The surface this binder covered, on a putative phage metallopeptidase domain-containing protein from Thermoprotei, comprised a stretch of sheet, a short helix beside it and several surrounding loops. The binder was a helical minibinder of 85 residues.

The target sequence: MRENIVSRIRYEPARDVESLARDIVSKLGMNWIRLDNVGFIRSYGSRSSAVARIYGLPRVFQSAFGLEPLYVIEVISEKYDSLQFERKVEVLIHELLHIPSNFSGGLRPHGRIVNGARVKKLARIYFMKKGS

The starting binder: SREALEELLEEILQRFGKEEEKRAFLIRAMFLSTVVREYAEGRLSEEEFRRDAEEAIDAASNLVEENLGKEAAEEFVREVEEKLS

Modelled complex:
Amino acid sequence: MRENIVSRIRYEPARDVESLARDIVSKLGMNWIRLDNVGFIRSYGSRSSAVARIYGLPRVFQSAFGLEPLYVIEVISEKYDSLQFERKVEVLIHELLHIPSNFSGGLRPHGRIVNGARVKKLARIYFMKKGS
Amino acid sequence: SREALEELLEEILQRFGKEEEKRAFLIRAMFLSTVVREYAEGRLSEEEFRRDAEEAIDAASNLVEENLGKEAAEEFVREVEEKLS
């Protein structure tokens, strides 16, 4: 039984996250990611243990409403905002890697492509290019 | 079932009049649908699922209440929980 009323979660556009994600995609050459079809939001009051989350548009909604594939990346303010910039880059690379090469609205699982070692490698490449 | 849940979400989405409100609810529908899929595919623990699903349901029901009223929001929550149980 739920015993307490959970505080309402507030959402807002995350322009800082969008700007960083665009720079990451550009510098890393992640050209399968159609950024005009990716939304970025920040939440306040989430109880999730996650730092960020990604949502994909199910195919049934794409068919029913004539929509292109879409994604939303949420950062959870309580866990994301205080991170060092290097960690913020790693978090966003991780979420972006979940977007499959066919940009289907589905999500790539953890494994060969979405993993900690690959995220750290891509982050090092990002910072080399940012410093140039 | 997930199919039944997605049909419910689709039906509710049709009841929103303004495009802004439709887009907002669509994001909540994406959230809830993703949480359910991730759990079904073994990528969320039972505790993570319970917490994230409750949060996703709350986020969606808040928009239903704001746009369609309190009674619609209460019915929405009952139907979603039924389809997830």
């Amino acid at each position: 039984m739920r015993e307490n009323i959970v505080s309402r979660i507030r959402y807002e556009p995350a322009r800082d996250v969008e700007s960083l994600a665009r720079d990451i995609v550009s510098k890393l050459g992640m050209n399968w990611i159609r950024l005009d079809n990716v939304g970025f939001i920040r939440s306040y009051g989430s109880r999730s243990s996650a730092v960020a989350r990604i949502y994909g548009l199910p195919r049934v909604f794409q068919s029913a409403f004539g929509l292109e594939p879409l994604y939303v990346i949420e950062v959870i303010s309580e866990k994301y905002d205080s991170l060092q910039f290097e960690r913020k880059v790693e978090v966003l690379i991780h979420e972006l890697l979940h977007i499959p090469s066919n940009f289907s609205g589905g999500l790539r699982p953890h494994g060969r492509i979405v993993n900690g070692a690959r995220v750290k490698k891509l982050a090092r490449i990002y910072f080399m290019k940012k410093g140039s | 079932s997930r199919e039944a849940l997605e049909e419910l979400l689709e039906e509710i989405l049709q009841r929103f009049g303004k495009e802004e409100e439709k887009r907002a609810f669509l994001i909540r529908a994406m959230f809830l649908s993703t949480v359910v899929r991730e759990y079904a595919e073994g990528r969320l623990s039972e505790e993570e699922f319970r917490r994230d699903a409750e949060e996703a349901i709350d986020a969606a029901s808040n928009l239903v209440e704001e746009n369609l009223g309190k009674e619609a929001a209460e019915e929405f929550v009952r139907e979603v929980e039924e389809k997830l149980s």

Every structure and outcome here came from computational prediction, and none was measured at the bench. Each mutant was compared with the baseline, the best design up to that point.

We began in the binder's second helix, with Met30 to Ile and Phe31 to Glu. Met30 had rested against the target's Tyr55, Gly56, Leu57, Tyr71 and Val72, and Phe31 against Arg53 and Tyr55. This mutant was predicted to underperform the baseline by a wide margin. No reliable complex emerged. A shorter, branched side chain and a new charge may both have suited this largely nonpolar patch poorly.

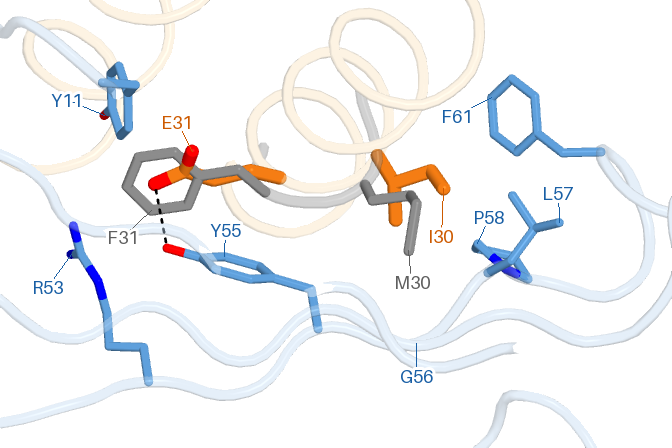
Met30 to Ile and Phe31 to Glu near target Tyr55 and Leu57, with old side chains gray, new ones orange and target residues blue. Throughout, dashed lines are the polar contacts of just the one model drawn; the text follows the consensus of the predictions, so the two can differ.

Next came Ile27 to Asp and Glu54 to Val. Ile27 had touched the target's Tyr55 and Val72, while Glu54 had no lasting partner. Against the baseline, the pair likely lost on binding. Asp27 only grazed those residues and Val54 found no partner, suggesting that lost hydrophobic packing was the cost.

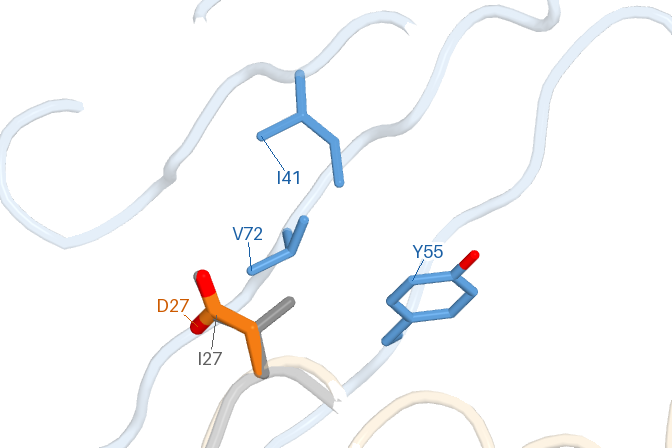
Ile27 to Asp, with target Ile41, Tyr55 and Val72.

In the first helix, Glu6 to Gln and Leu9 to Ile replaced residues lying against the target's Pro58 and Phe61, respectively. Modelled binding was worse. Gln6 shifted to Val60 and Phe61, and Ile9 still met Phe61, but binder Gln14 and Arg51 lost contacts, perhaps through a small change in seating.

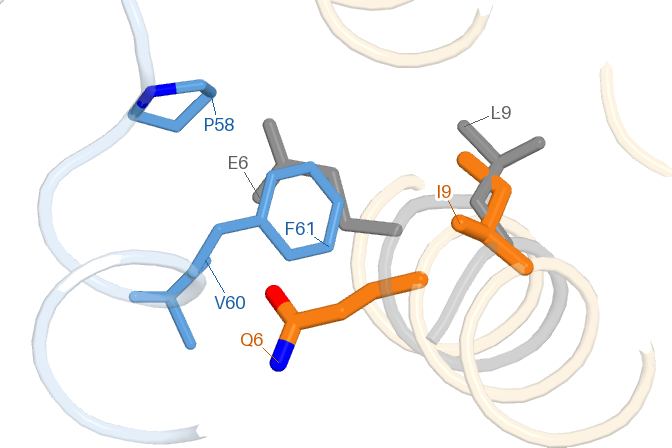
Glu6 to Gln and Leu9 to Ile, with target Pro58, Val60 and Phe61.

Ala59 to Leu enlarged a third-helix residue that sat against the target's Tyr11. In the prediction, this seemed to hurt binding. Leu59 met the target's Ile9 instead, binder Arg28 left Tyr11, and binder Arg51 lost a backbone hydrogen bond. There was probably too little room for leucine.

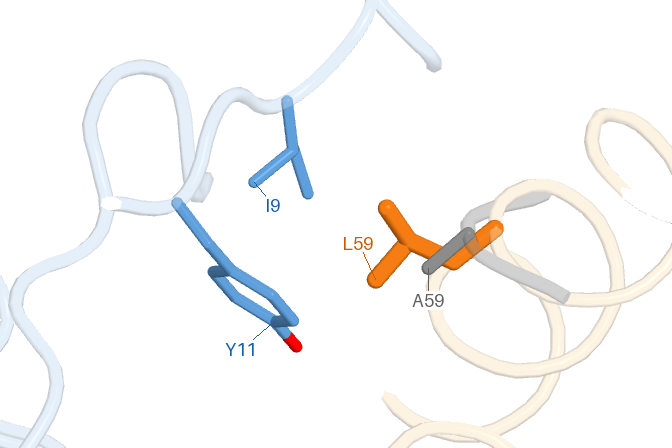
Ala59 to Leu, with target Ile9 and Tyr11.

Arg43 to Lys came with Glu55 to Trp. Arg43, in a binder loop, had touched the target's Pro109; Glu55 had lain against Ile9, hydrogen-bonded to Ser46 and the Arg47 backbone, and formed a salt bridge with Arg53. The mutant lost much of its predicted affinity. Its placement was uncertain. Tryptophan could hardly have sustained that polar network, though the lysine may also have contributed.

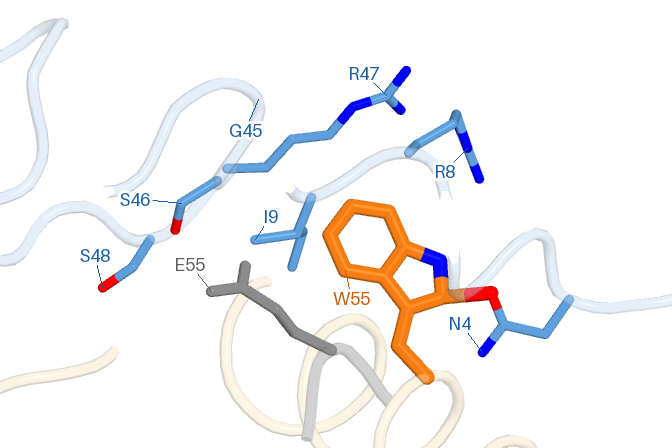
Glu55 to Trp, with target Ile9, Ser46 and Arg47.

We then had Asp52 to Val and Glu81 to Asp. Asp52 had formed a salt bridge with the target's Arg53; Glu81, in the fourth helix, had no regular target contact. The pair fell far below the baseline in the calculation. No convincing arrangement was found, plausibly because valine could not pair with the arginine.

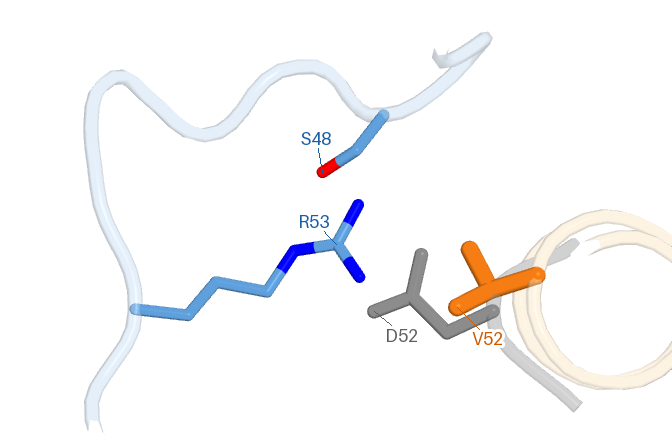
Asp52 to Val, with target Ser48 and Arg53.

Glu38 to Phe and Glu54 to Trp put aromatic rings at two marginal positions: Glu38 had just brushed the target's Leu107, and Glu54 had no steady partner. This mutant likely lost heavily on binding. Phe38 did reach Leu107, and Trp54 met the target's Ile5, so the contacts did not explain the decline.

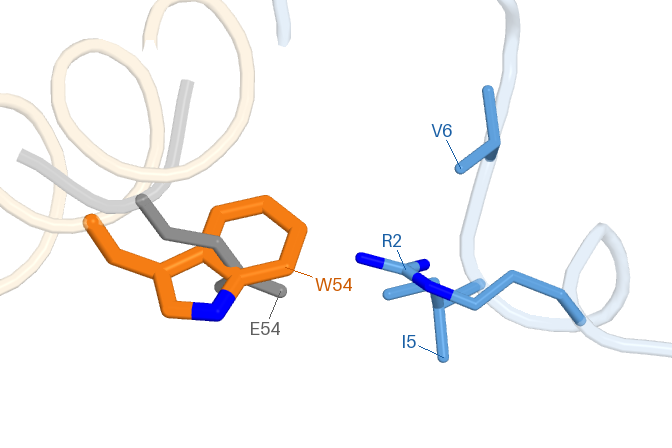
Glu54 to Trp, with target Arg2, Ile5 and Val6.

Asn62 to Tyr changed a third-helix residue resting on the target's Arg8. Computed binding was essentially unaffected. Tyr62 lay against Ser7, and binder Thr34 gained a hydrogen bond while Arg51 lost two. This edge position appeared tolerant, and the baseline stayed.

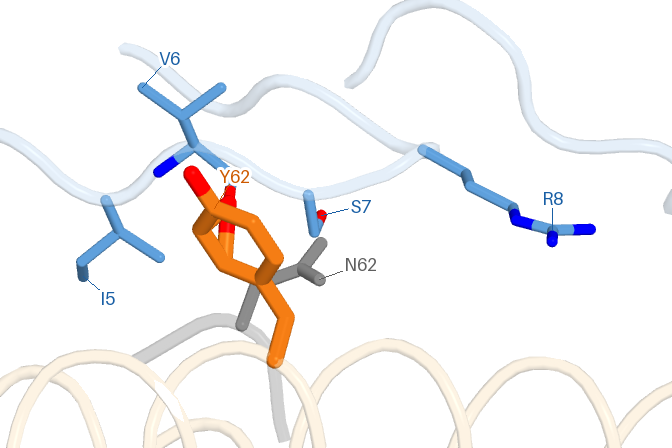
Asn62 to Tyr, with target Ser7 and Arg8.

Glu6 to Pro, beside the target's Pro58, was combined with Met30 to Lys, in the patch around Tyr55 and Leu57. These seemed to hurt predicted binding badly. The binder had no dependable position. Lysine would have brought charge into a hydrophobic site, and proline could have disturbed the first helix.

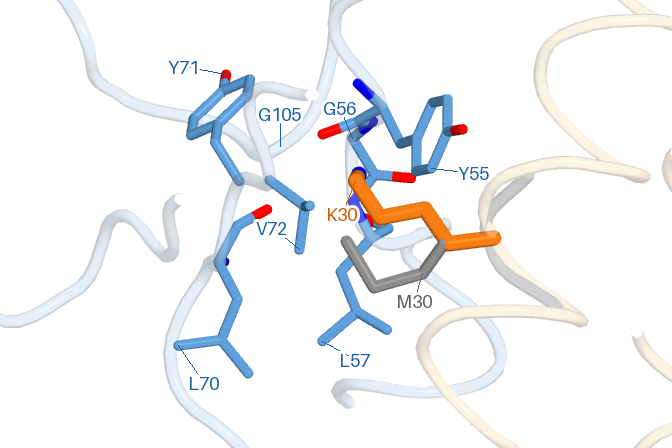
Met30 to Lys, laid onto the earlier design's pose, with target Tyr55, Leu57 and Val72.

Arg43 to Gln was tested alone, at the loop position touching the target's Pro109. The mutant gained predicted affinity. Gln43 kept that contact and hydrogen-bonded to both the backbone and side chain of His110, while binder Thr34 bonded to the target's Gly56 backbone. An amide, able to donate and accept hydrogen bonds, apparently suited this loop. This became the baseline.

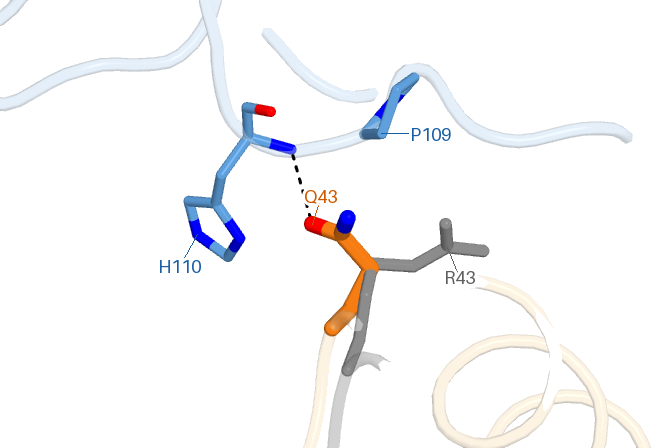
Arg43 to Gln, with target Pro109 and His110.

On that background came Glu55 to Gln and Asn62 to Trp, changing binder partners of the target's Arg53 and Arg8, respectively. The pair was computed to underperform the baseline severely. Gln55 bonded to the Gly45 and Arg47 backbones but lost the salt bridge and the Ser46 hydrogen bond; Trp62 lay against Arg2 and Arg8. Since position 62 had accepted tyrosine, the missing charge was the likelier cause.

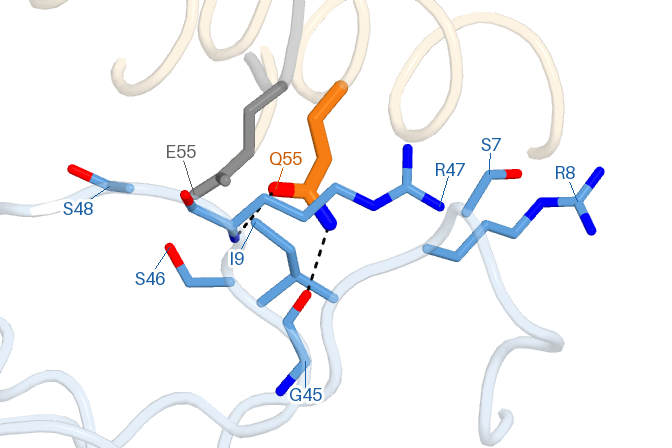
Glu55 to Gln, with target Gly45, Ser46 and Arg47.

Glu10 to Phe was paired with Ser33 to Arg. Glu10 had lain across the target's Phe61, Ala64 and Phe65, and Ser33 had skimmed Pro58. Against the baseline, this likely lost a great deal of binding. No trustworthy complex resulted; either larger side chain might have crowded the interface.

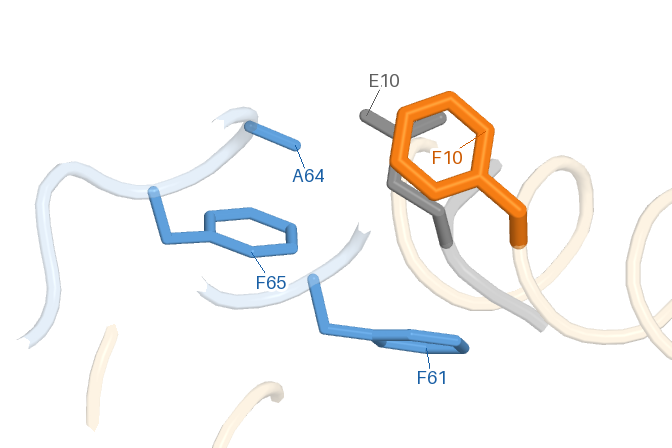
Glu10 to Phe, with target Phe61, Ala64 and Phe65.

Gln43 to Leu revisited the binder residue that touched the target's Pro109 and bonded to His110. Modelled binding was far worse. Leu43 still touched His110, but both hydrogen bonds vanished, as did Thr34's bond to Gly56. With a side chain of similar size, the loss pointed to the amide's polarity.

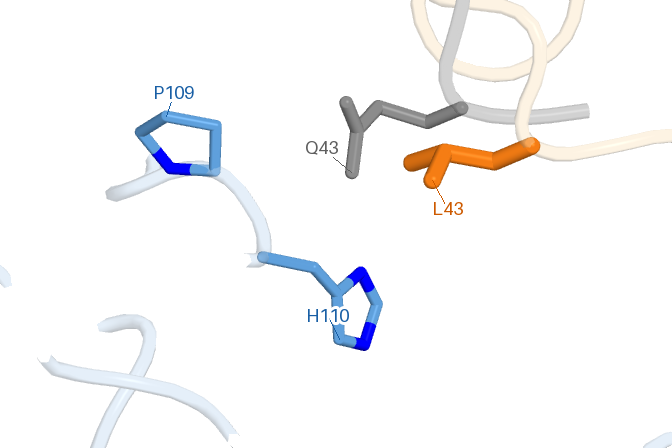
Gln43 to Leu, with target Pro109 and His110.

Leu9 to Val and Phe31 to Met followed. Leu9 had contacted the target's Phe61, and Phe31 its Arg53 and Tyr55. The combination seemed very damaging to predicted binding. Val9 still reached Phe61 and Met31 lay on Tyr11 and Tyr55, but binder Glu6 and Glu10 each lost contacts, hinting that the first helix had shifted.

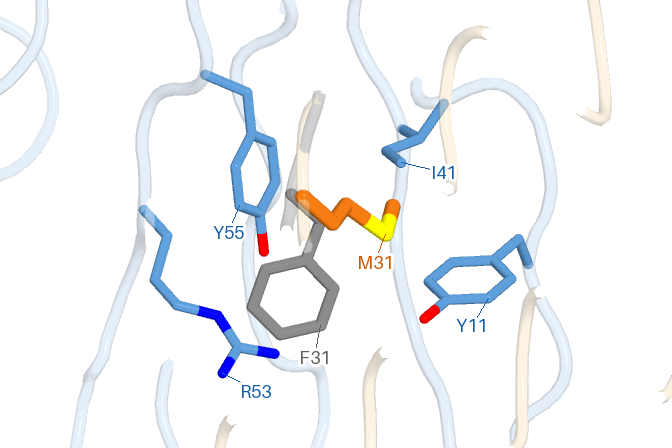
Phe31 to Met, with target Tyr11, Arg53 and Tyr55.

Glu6 to Leu and Gln14 to Arg changed first-helix residues that touched the target's Pro58 and Phe65, respectively. This mutant gained affinity in the model. Leu6 spanned Pro58, Val60 and Phe61, while Arg14 kept Phe65 and hydrogen-bonded to the Ala64 backbone. Better hydrophobic coverage, the new bond or both could have been responsible. Both replacements entered the baseline.

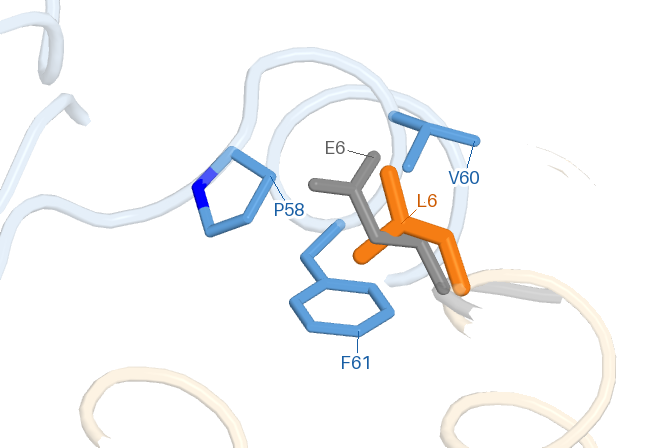
Glu6 to Leu, with target Pro58, Val60 and Phe61.

Phe31 to Met returned with Asn62 to Ala. Phe31 had contacted the target's Arg53 and Tyr55, and Asn62 had been hydrogen-bonded to Arg8. The prediction roughly matched the baseline, which was retained. Met31 again met Tyr11 and Tyr55, and Ala62 scarcely reached Ile5 and Ser7. Methionine seemed an adequate substitute, casting suspicion on Val9 for the earlier loss.

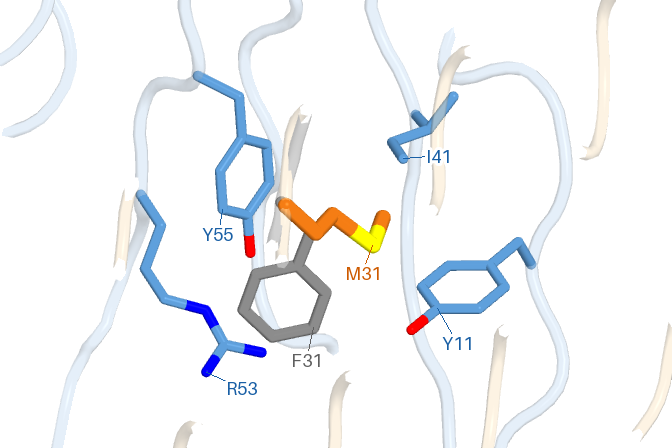
Phe31 to Met, with target Tyr11, Ile41 and Tyr55.

Phe31 to Met was also combined with Asn62 to Asp, again altering the binder's contacts with target Arg53, Tyr55 and Arg8. This likely tied on binding, and the baseline stood. Met31 sat as before, Asp62 had no steady partner, and binder Glu65 lost its salt bridge to Arg8. Contacts at this edge appeared dispensable.

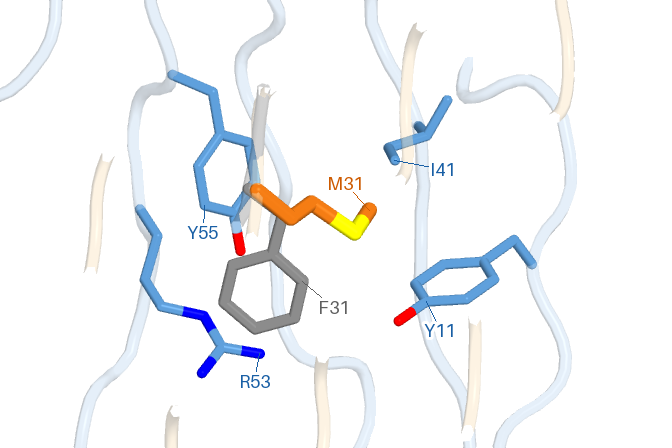
Phe31 to Met, with target Arg53 and Tyr55.

The best design therefore carried Glu6 to Leu, Gln14 to Arg and Arg43 to Gln. It was predicted to bind far better than the start, with a confidently modelled interface.

Its sequence: SREALLELLEEILRRFGKEEEKRAFLIRAMFLSTVVREYAEGQLSEEEFRRDAEEAIDAASNLVEENLGKEAAEEFVREVEEKLS

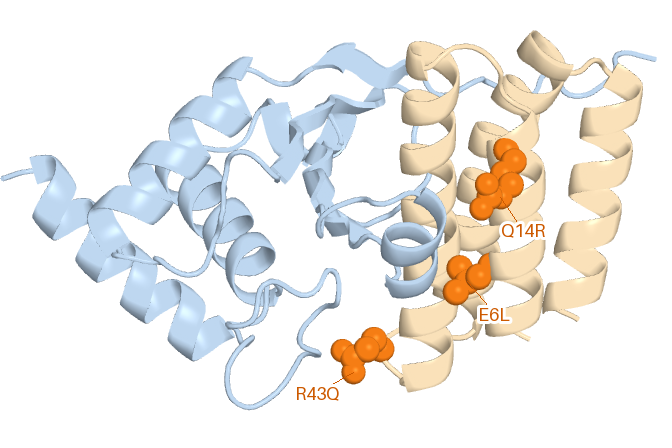
The final complex, with the target pale blue, the binder pale orange and side chains differing from the start as orange spheres.

So what did this target want? The predictions favored hydrophobic side chains over its Tyr55, Leu57 and Val72: isoleucine at binder position 27, methionine at 30, and phenylalanine or methionine at 31. Along the target's Pro58 to Phe65, they favored Leu6 together with Arg14, keeping Leu9 and Glu10. The polar sites called for acids at binder positions 52 and 55 facing the target's Arg53, and glutamine at 43 facing His110. Position 59 did better small, while 62 tolerated variety.

The changes to avoid were charges at binder positions 27, 30 and 31, branching next to the backbone at 9, loss of either acid facing Arg53, and leucine at 43 or 59. Only those leucines were tested alone, so the other warnings remained inferences from paired replacements.